Shaping a minibinder against a HicA family toxin

The starting design was a helical minibinder of 76 residues, with its second and third helices laid against the target, a type II toxin-antitoxin system HicA family toxin from Dehalococcoidia. All structures and outcomes described here were computed, and none was tested by experiment.

Target sequence: MTDERLIRKFLNDKTHITIDDCDRILASCGYYLKKSSGSHRGYHHKGFQPITIVQSKKTKYVKIPYVNRIIKNLRLEE

Starting design: SAIERFVTESFNKLYKQGLDLFDPERKVAKQFGKFKKENGLVSEDDDDEIDNKNAEAFVEALDLVTAKYMAKEAAQ

Predicted starting complex, target first:
Amino acid sequence: MTDERLIRKFLNDKTHITIDDCDRILASCGYYLKKSSGSHRGYHHKGFQPITIVQSKKTKYVKIPYVNRIIKNLRLEE
Amino acid sequence: SAIERFVTESFNKLYKQGLDLFDPERKVAKQFGKFKKENGLVSEDDDDEIDNKNAEAFVEALDLVTAKYMAKEAAQ
Repeated sequence: MTDERLIRKFLNDKTHITIDDCDRILASCGYYLKKSSGSHRGYHHKGFQPITIVQSKKTKYVKIPYVNRIIKNLRLEE
Repeated sequence: SAIERFVTESFNKLYKQGLDLFDPERKVAKQFGKFKKENGLVSEDDDDEIDNKNAEAFVEALDLVTAKYMAKEAAQ
């Protein structure tokens, strides 16, 4: 139930997705942050495709292509 | 495309070293920054539209190659 607002944010407000939003939605789907190095965060879930996102130095928001990758890999559009 | 070739070749090389999918996927993403600079794909004026277009091509290629190897591992 709490994830419904976050899912809608990913689908409808892609320019305002933060690193915390990514941590939260990935964790709700069984991913955990396995490694963080510089601007790169690597998430892992056994049996599933790994996901890396890049943290921008200019803004707290994640770039749209990475947001779309999360949407696709987590099947947020059903 | 140059981005697609870079991703595929870099991923294949790293995967052949016996690493699981996590390391090639993450390391190729780190190497992409250098690739962009070396090939003149960076925007000087903070034009996020150009950088997003390059990131879109990169993510699409990365998704495809990672999914390919994921399917190969699941079939074994």

The binder's second helix crossed the target's strands. Its F22 nestled among target K34, K35, G42 and H44, while its E25 hydrogen-bonded to target T52 and formed a salt bridge with R69. From the third helix, binder V59 leaned on target P65, Y66 and R69, and binder D63 engaged Q49, R69 and N73. Each trial made substitutions in the binder and was compared with the working design, the best one up to that point.

The first trial, R26→M/K30→M/D51→E, was predicted to stabilize the complex. In the second helix, R26 had held a positive charge close to target K35, whereas methionine kept that contact and added G42. M30 traded a hydrogen bond to target S37 for packing, and E51 gave up a salt bridge to target K63. Relief of charge repulsion was a plausible reason, though no substitution was tested alone. All three entered the working design.

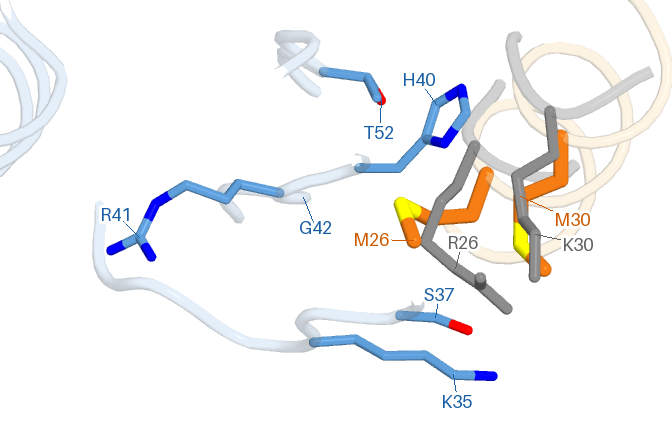
R26→M and K30→M near target K35, S37, H40 and G42, with old side chains in gray, new ones in orange and target residues in blue. Here and below, any dashes link polar atoms that lie close in one sampled model; some don't hold up in repeat predictions, and the text doesn't count them.

K53→R/E56→K/K72→L, all in the third helix, was also predicted to stabilize the complex. Binder positions 53 and 72 had no lasting target contact before or after, and K56 touched target P65 as the glutamate had. The contacts left the gain unexplained, and the set was carried forward.

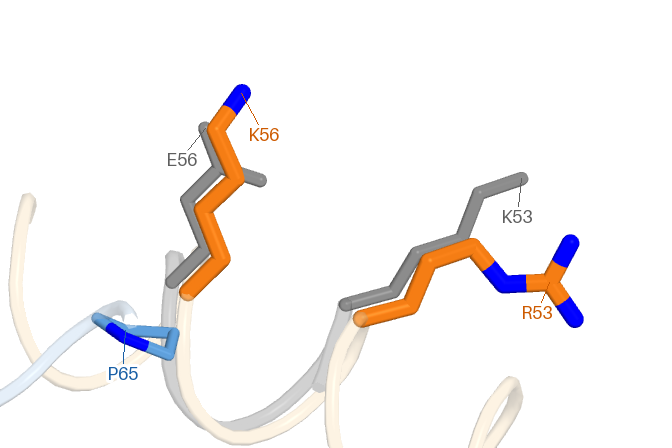
E56→K and K53→R, shown with target P65.

With A29→V/M30→D/K56→D, the prediction was a less stable complex. V29 touched target H40 and T52 but lost alanine's backbone hydrogen bond to H40. D30 no longer reached target S37, while D56 stayed beside P65. Either loss along the strands may have mattered.

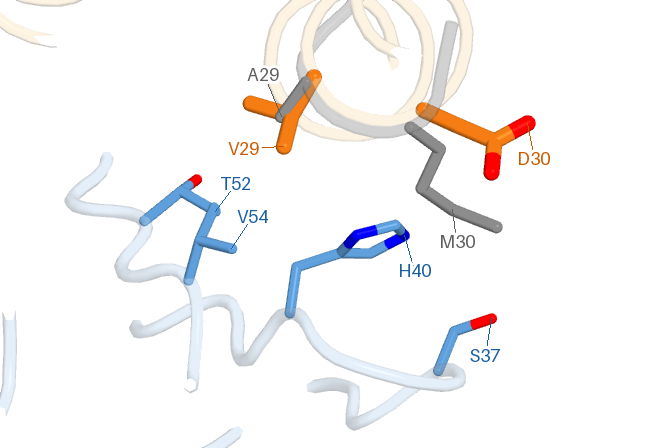
A29→V and M30→D beside target S37, H40 and T52.

M26→I alone was predicted to destabilize the complex. Methionine had spanned target K35, G42 and T52, but isoleucine reached only K35. A long, flexible chain probably fitted this surface better than a short, branched one.

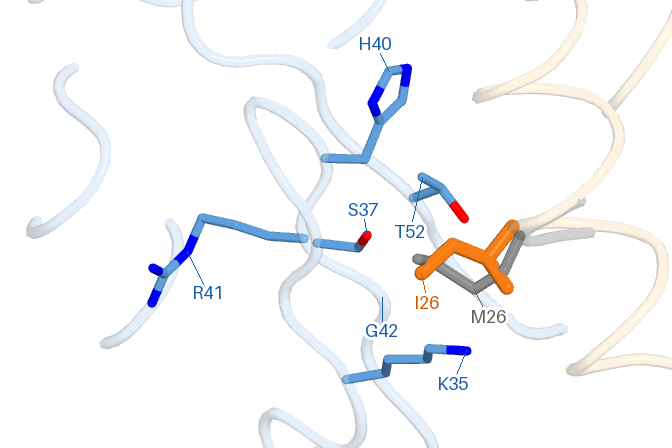
M26→I with target K35, G42 and T52.

E25→N/A29→Y/A55→V likewise lowered the predicted stability. The shorter, neutral N25 kept a hydrogen bond to target T52 but lost the one to its backbone, along with the R69 salt bridge. Y29 and V55 both gained contact with target Y66, which apparently did not compensate.

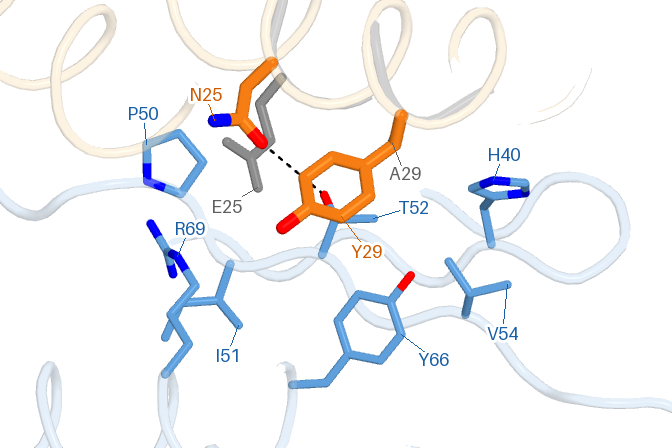
E25→N and A29→Y among target H40, T52, Y66 and R69.

E25→Q/K56→E/M70→L was predicted to destabilize the complex strongly. Glutamine resembles glutamate in size, and Q25 hydrogen-bonded to the target backbone from P50 to T52, but it could not form the salt bridge with R69. L70 lost target G47, E56 remained at P65, and binder D63 lost its bond to N73. The missing charge at 25 was a likely contributor, though it was not isolated.

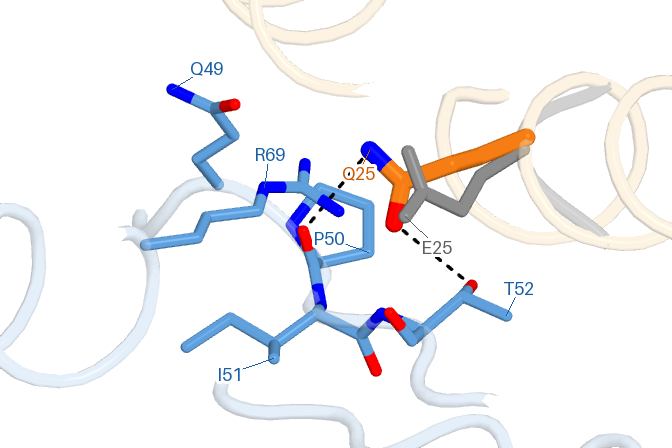
E25→Q beside target P50, I51, T52 and R69.

For F22→M/M26→E/M30→F, the predicted destabilization was again large. Neither M22 nor F30 held a stable target contact, and E26 kept only K35. The binder shifted, and its D46 and D48 formed new salt bridges with target K57 and K63. These seemed a poor exchange for the second helix's hold on the strands.

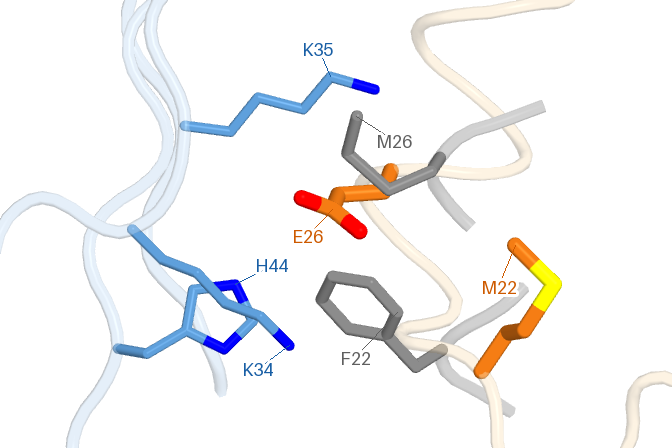
F22→M and M26→E with target K34, K35 and H44, the old binder overlaid on the new pose.

F22→Y/A29→E/D46→E also came out far less stable in the prediction. Tyrosine adds only a hydroxyl, yet Y22 lost the strand contacts and retained just target P50, suggesting that the site had little room for a polar tip. E29 gained a hydrogen bond to target Y66, while E46, in a binder loop, lost its salt bridge to target K58.

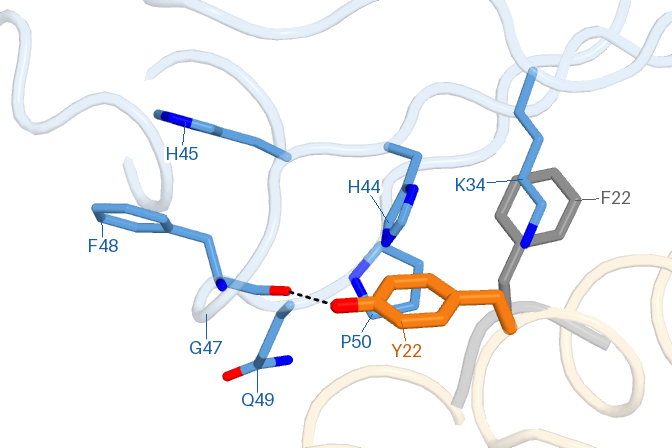
F22→Y near target K34, H44 and P50.

Q17→E/M30→K/K56→E was predicted to destabilize the complex. Position 17, in the first helix, stayed off the target. K30 regained its hydrogen bond to target S37, and E56 still touched P65. The contacts offered no clear cause, although two of these substitutions undid parts of earlier gains.

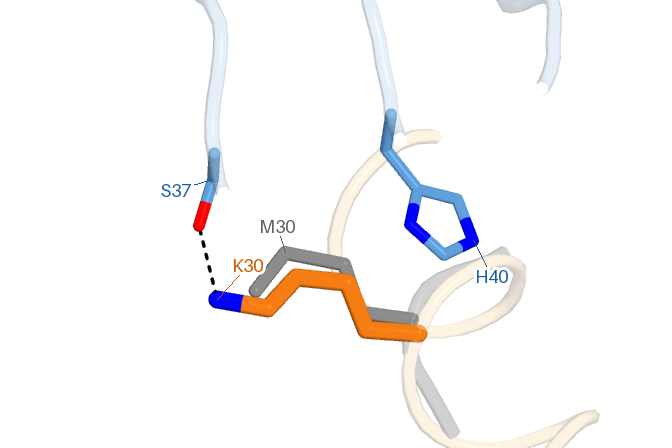
M30→K beside target S37 and H40.

The trial of E25→G/A29→L/D63→E gave a predicted loss of stability. Glycine removed the target contacts at 25, and L29 touched target H40, T52 and V54 without the backbone hydrogen bond. The longer E63 kept a salt bridge to target K72 but lost Q49, R69 and N73. Neither position 25 nor 63 now paired with R69, a plausible cost.

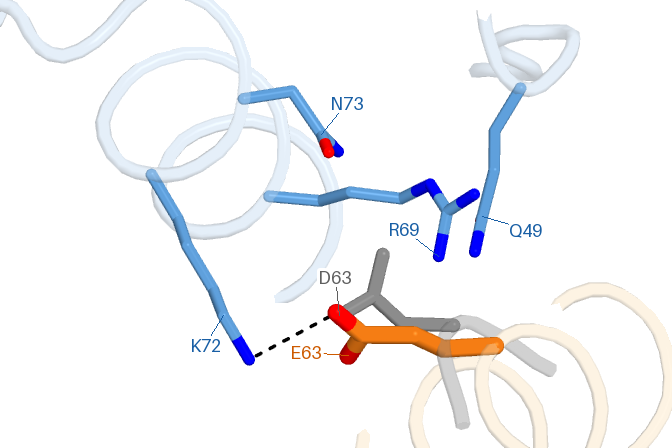
D63→E with target Q49, R69, K72 and N73.

D20→H by itself was predicted to destabilize the complex severely. This loop aspartate had only grazed target K34, but with histidine there, binder L21 lost target P50 and binder F22 lost K34 and K35. The aspartate may have helped position the start of the second helix, as aspartates just before a helix often do.

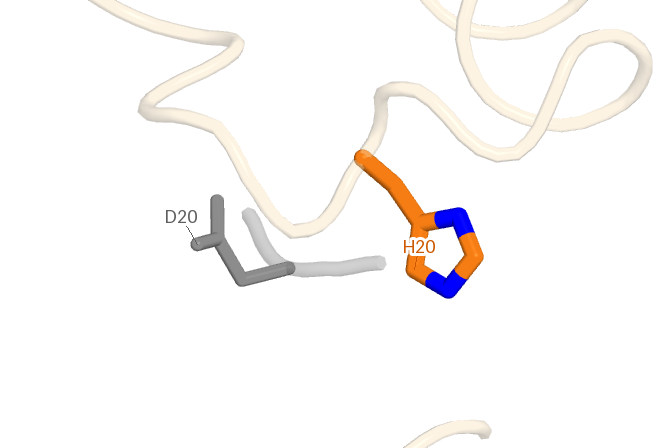
D20→H, with the old binder overlaid on the new pose and no target residue near enough to draw.

F22→V reduced the predicted stability of the complex. Valine retained target K34, H44 and P50 but no longer reached K35, G42 or Y43. It was presumably too small to cover the surface that the ring had covered.

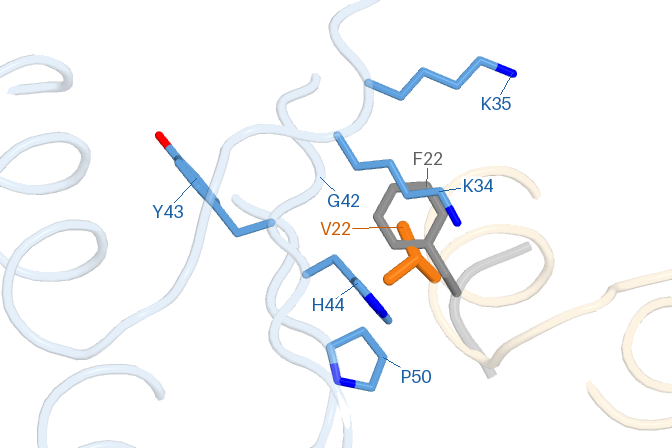
F22→V among target K34, K35, G42, Y43, H44 and P50.

D63→A was predicted to be strongly destabilizing, and the binder could no longer be placed reliably. The aspartate had hydrogen-bonded to target Q49 and N73 and formed salt bridges with R69 and K72. A methyl group cannot replace a carboxylate, so this lone substitution pointed to D63 as an anchor.

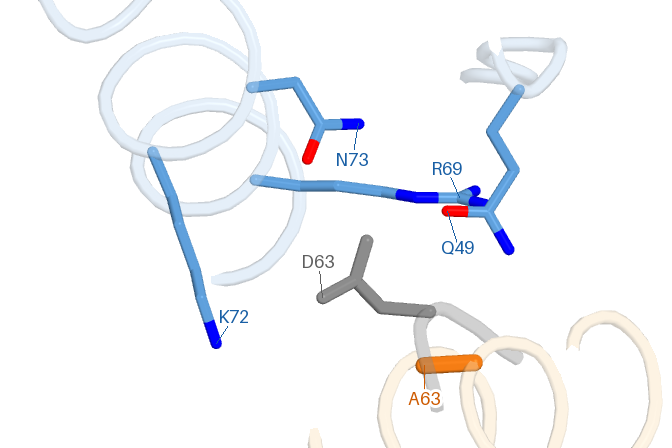
D63→A facing target Q49, R69, K72 and N73.

F6→W was predicted to stabilize the complex greatly. Neither ring, in the first helix, kept contact with the target, and binder A55 and L62 actually lost contacts with target P65 and R69. The interface did not explain the gain, although tryptophan may have improved the binder's own packing. W6 joined the working design.

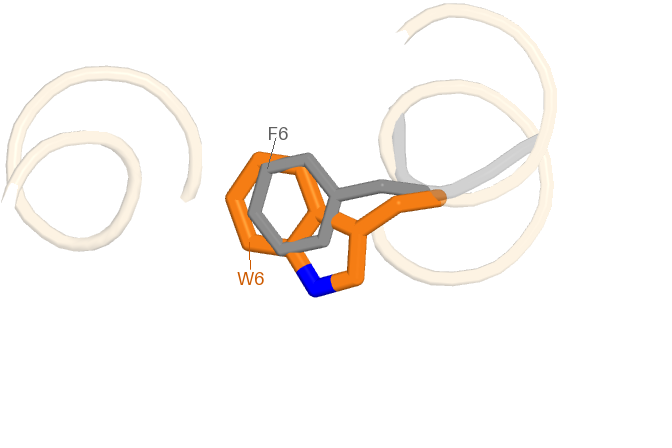
F6→W, with no target residue near enough to draw.

V28→I, in the second helix, was predicted to destabilize the complex. Neither side chain engaged the target, but binder D63 lost its backbone hydrogen bond to target Q49, and binder T66 its bond to R69. The extra bulk perhaps nudged the neighboring helix.

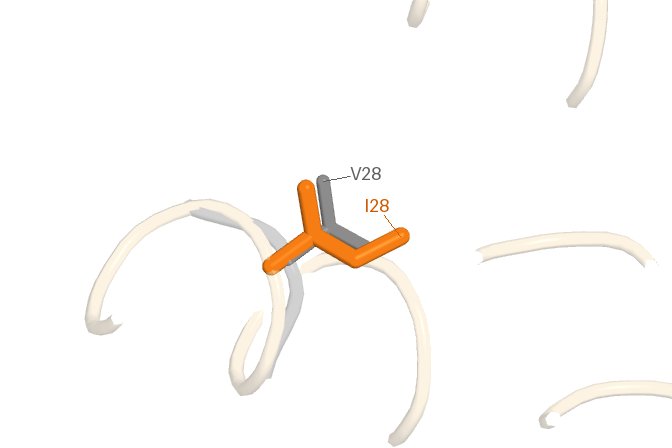
V28→I, with no target residue within drawing range.

E25→L/D46→E/A55→K brought a large predicted destabilization and left the binding pose uncertain. Leucine could supply neither glutamate's side-chain hydrogen bonds to target T52 nor its salt bridge to R69. D46 had touched target K58, and K55 introduced a positive charge where alanine had lain near target K63. Their separate effects could not be told apart.

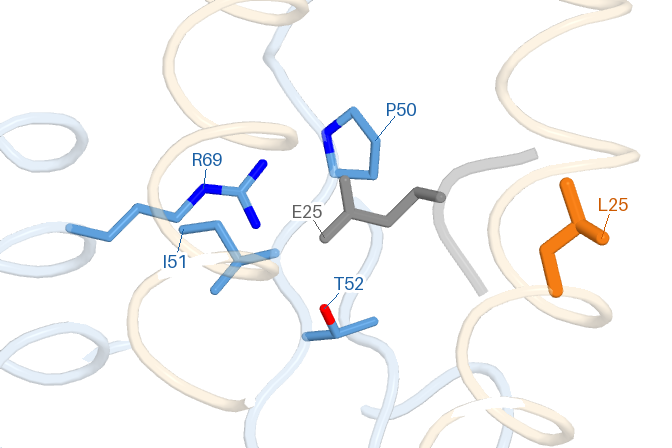
E25→L near target P50, T52 and R69, with the variant overlaid on the earlier design's pose.

F58→R, too, was predicted to destabilize the complex sharply, with no dependable pose. This third-helix phenylalanine had only brushed target Y66. It may have mainly supported the binder's fold, where a charged side chain would be hard to accommodate.

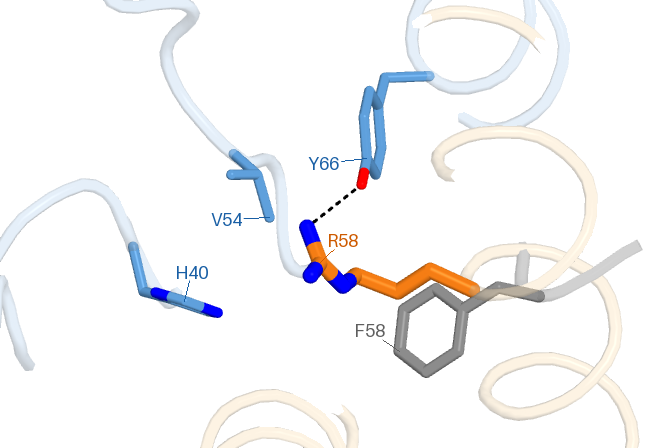
F58→R with target H40, V54 and Y66.

F22→W caused a steep fall in predicted stability. Tryptophan kept target K34 and K35 and touched P50, but lost G42, Y43 and H44, while binder T66 lost its hydrogen bonds to Q49 and R69. Together with the other variants at 22, this suggested a site suited to phenylalanine's particular shape, beyond mere size or hydrophobicity.

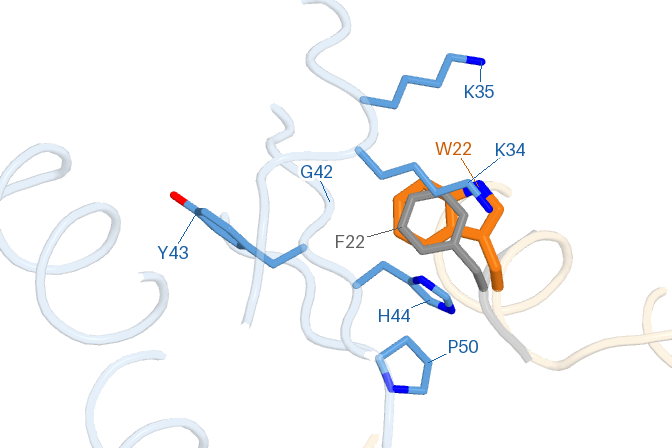
F22→W among target K34, K35, G42, Y43, H44 and P50.

L21→R was predicted to destabilize the complex markedly. Leucine had rested against target P50, whereas arginine found no lasting partner, and neighboring binder F22 lost G42 and Y43. A nonpolar contact with the proline probably helped seat this end of the helix.

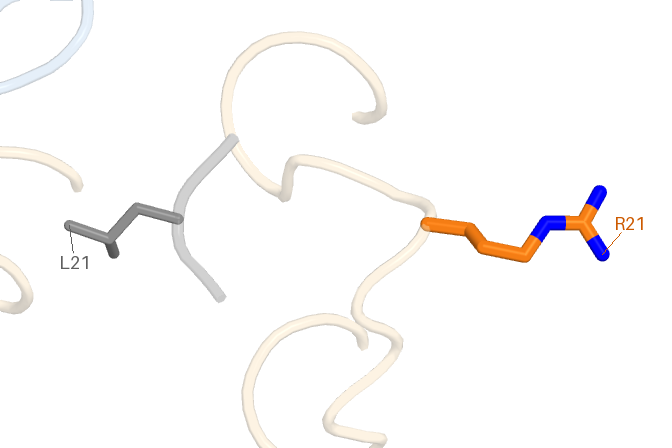
L21→R, with the old binder overlaid on the new pose and no target residue close enough to show.

The best design overall was the one produced by F6→W, which carried F6→W/R26→M/K30→M/D51→E/K53→R/E56→K/K72→L. Its complex was predicted to be far more stable than the starting one, and its interface was modelled with confidence.

Final design: SAIERWVTESFNKLYKQGLDLFDPEMKVAMQFGKFKKENGLVSEDDDDEIENRNAKAFVEALDLVTAKYMALEAAQ

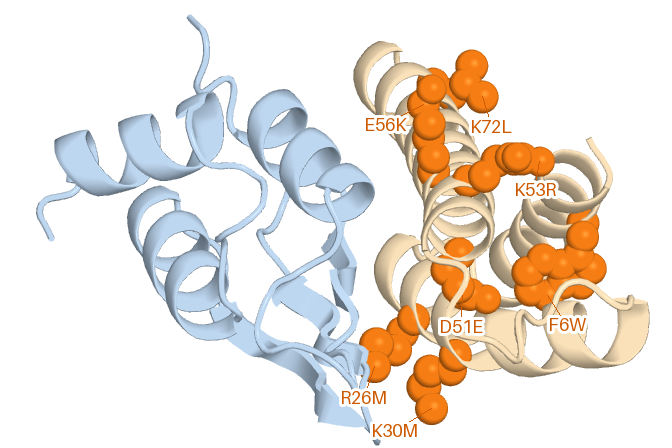
The whole final complex, with the target in pale blue, the binder in pale orange and side chains that differ from the start as orange spheres.

On the target's strands, the predictions favored a nonpolar binder face, with phenylalanine at 22 against K34, K35 and G42 to H44, flanked by leucine at 21 on P50. Flexible methionine at 26 and 30 suited the stretch from target K35 to H40, with the evidence clearer for 26. Around target R69 they favored acidic side chains of the right length: glutamate at 25, also bonded to T52, and aspartate at 63, also bonded to Q49, K72 and N73. Binder V59, T66 and M70 completed the interface, though none was varied alone.

The predictions argued against removing either acid, reshaping the ring at 22, branching at 26 or adding charge at 21 or 58. Larger residues at 29 never improved on alanine, though they always came with other substitutions. Positions with little or no target contact mattered as well, and there the predictions favored tryptophan at 6, aspartate at 20, valine at 28 and phenylalanine at 58.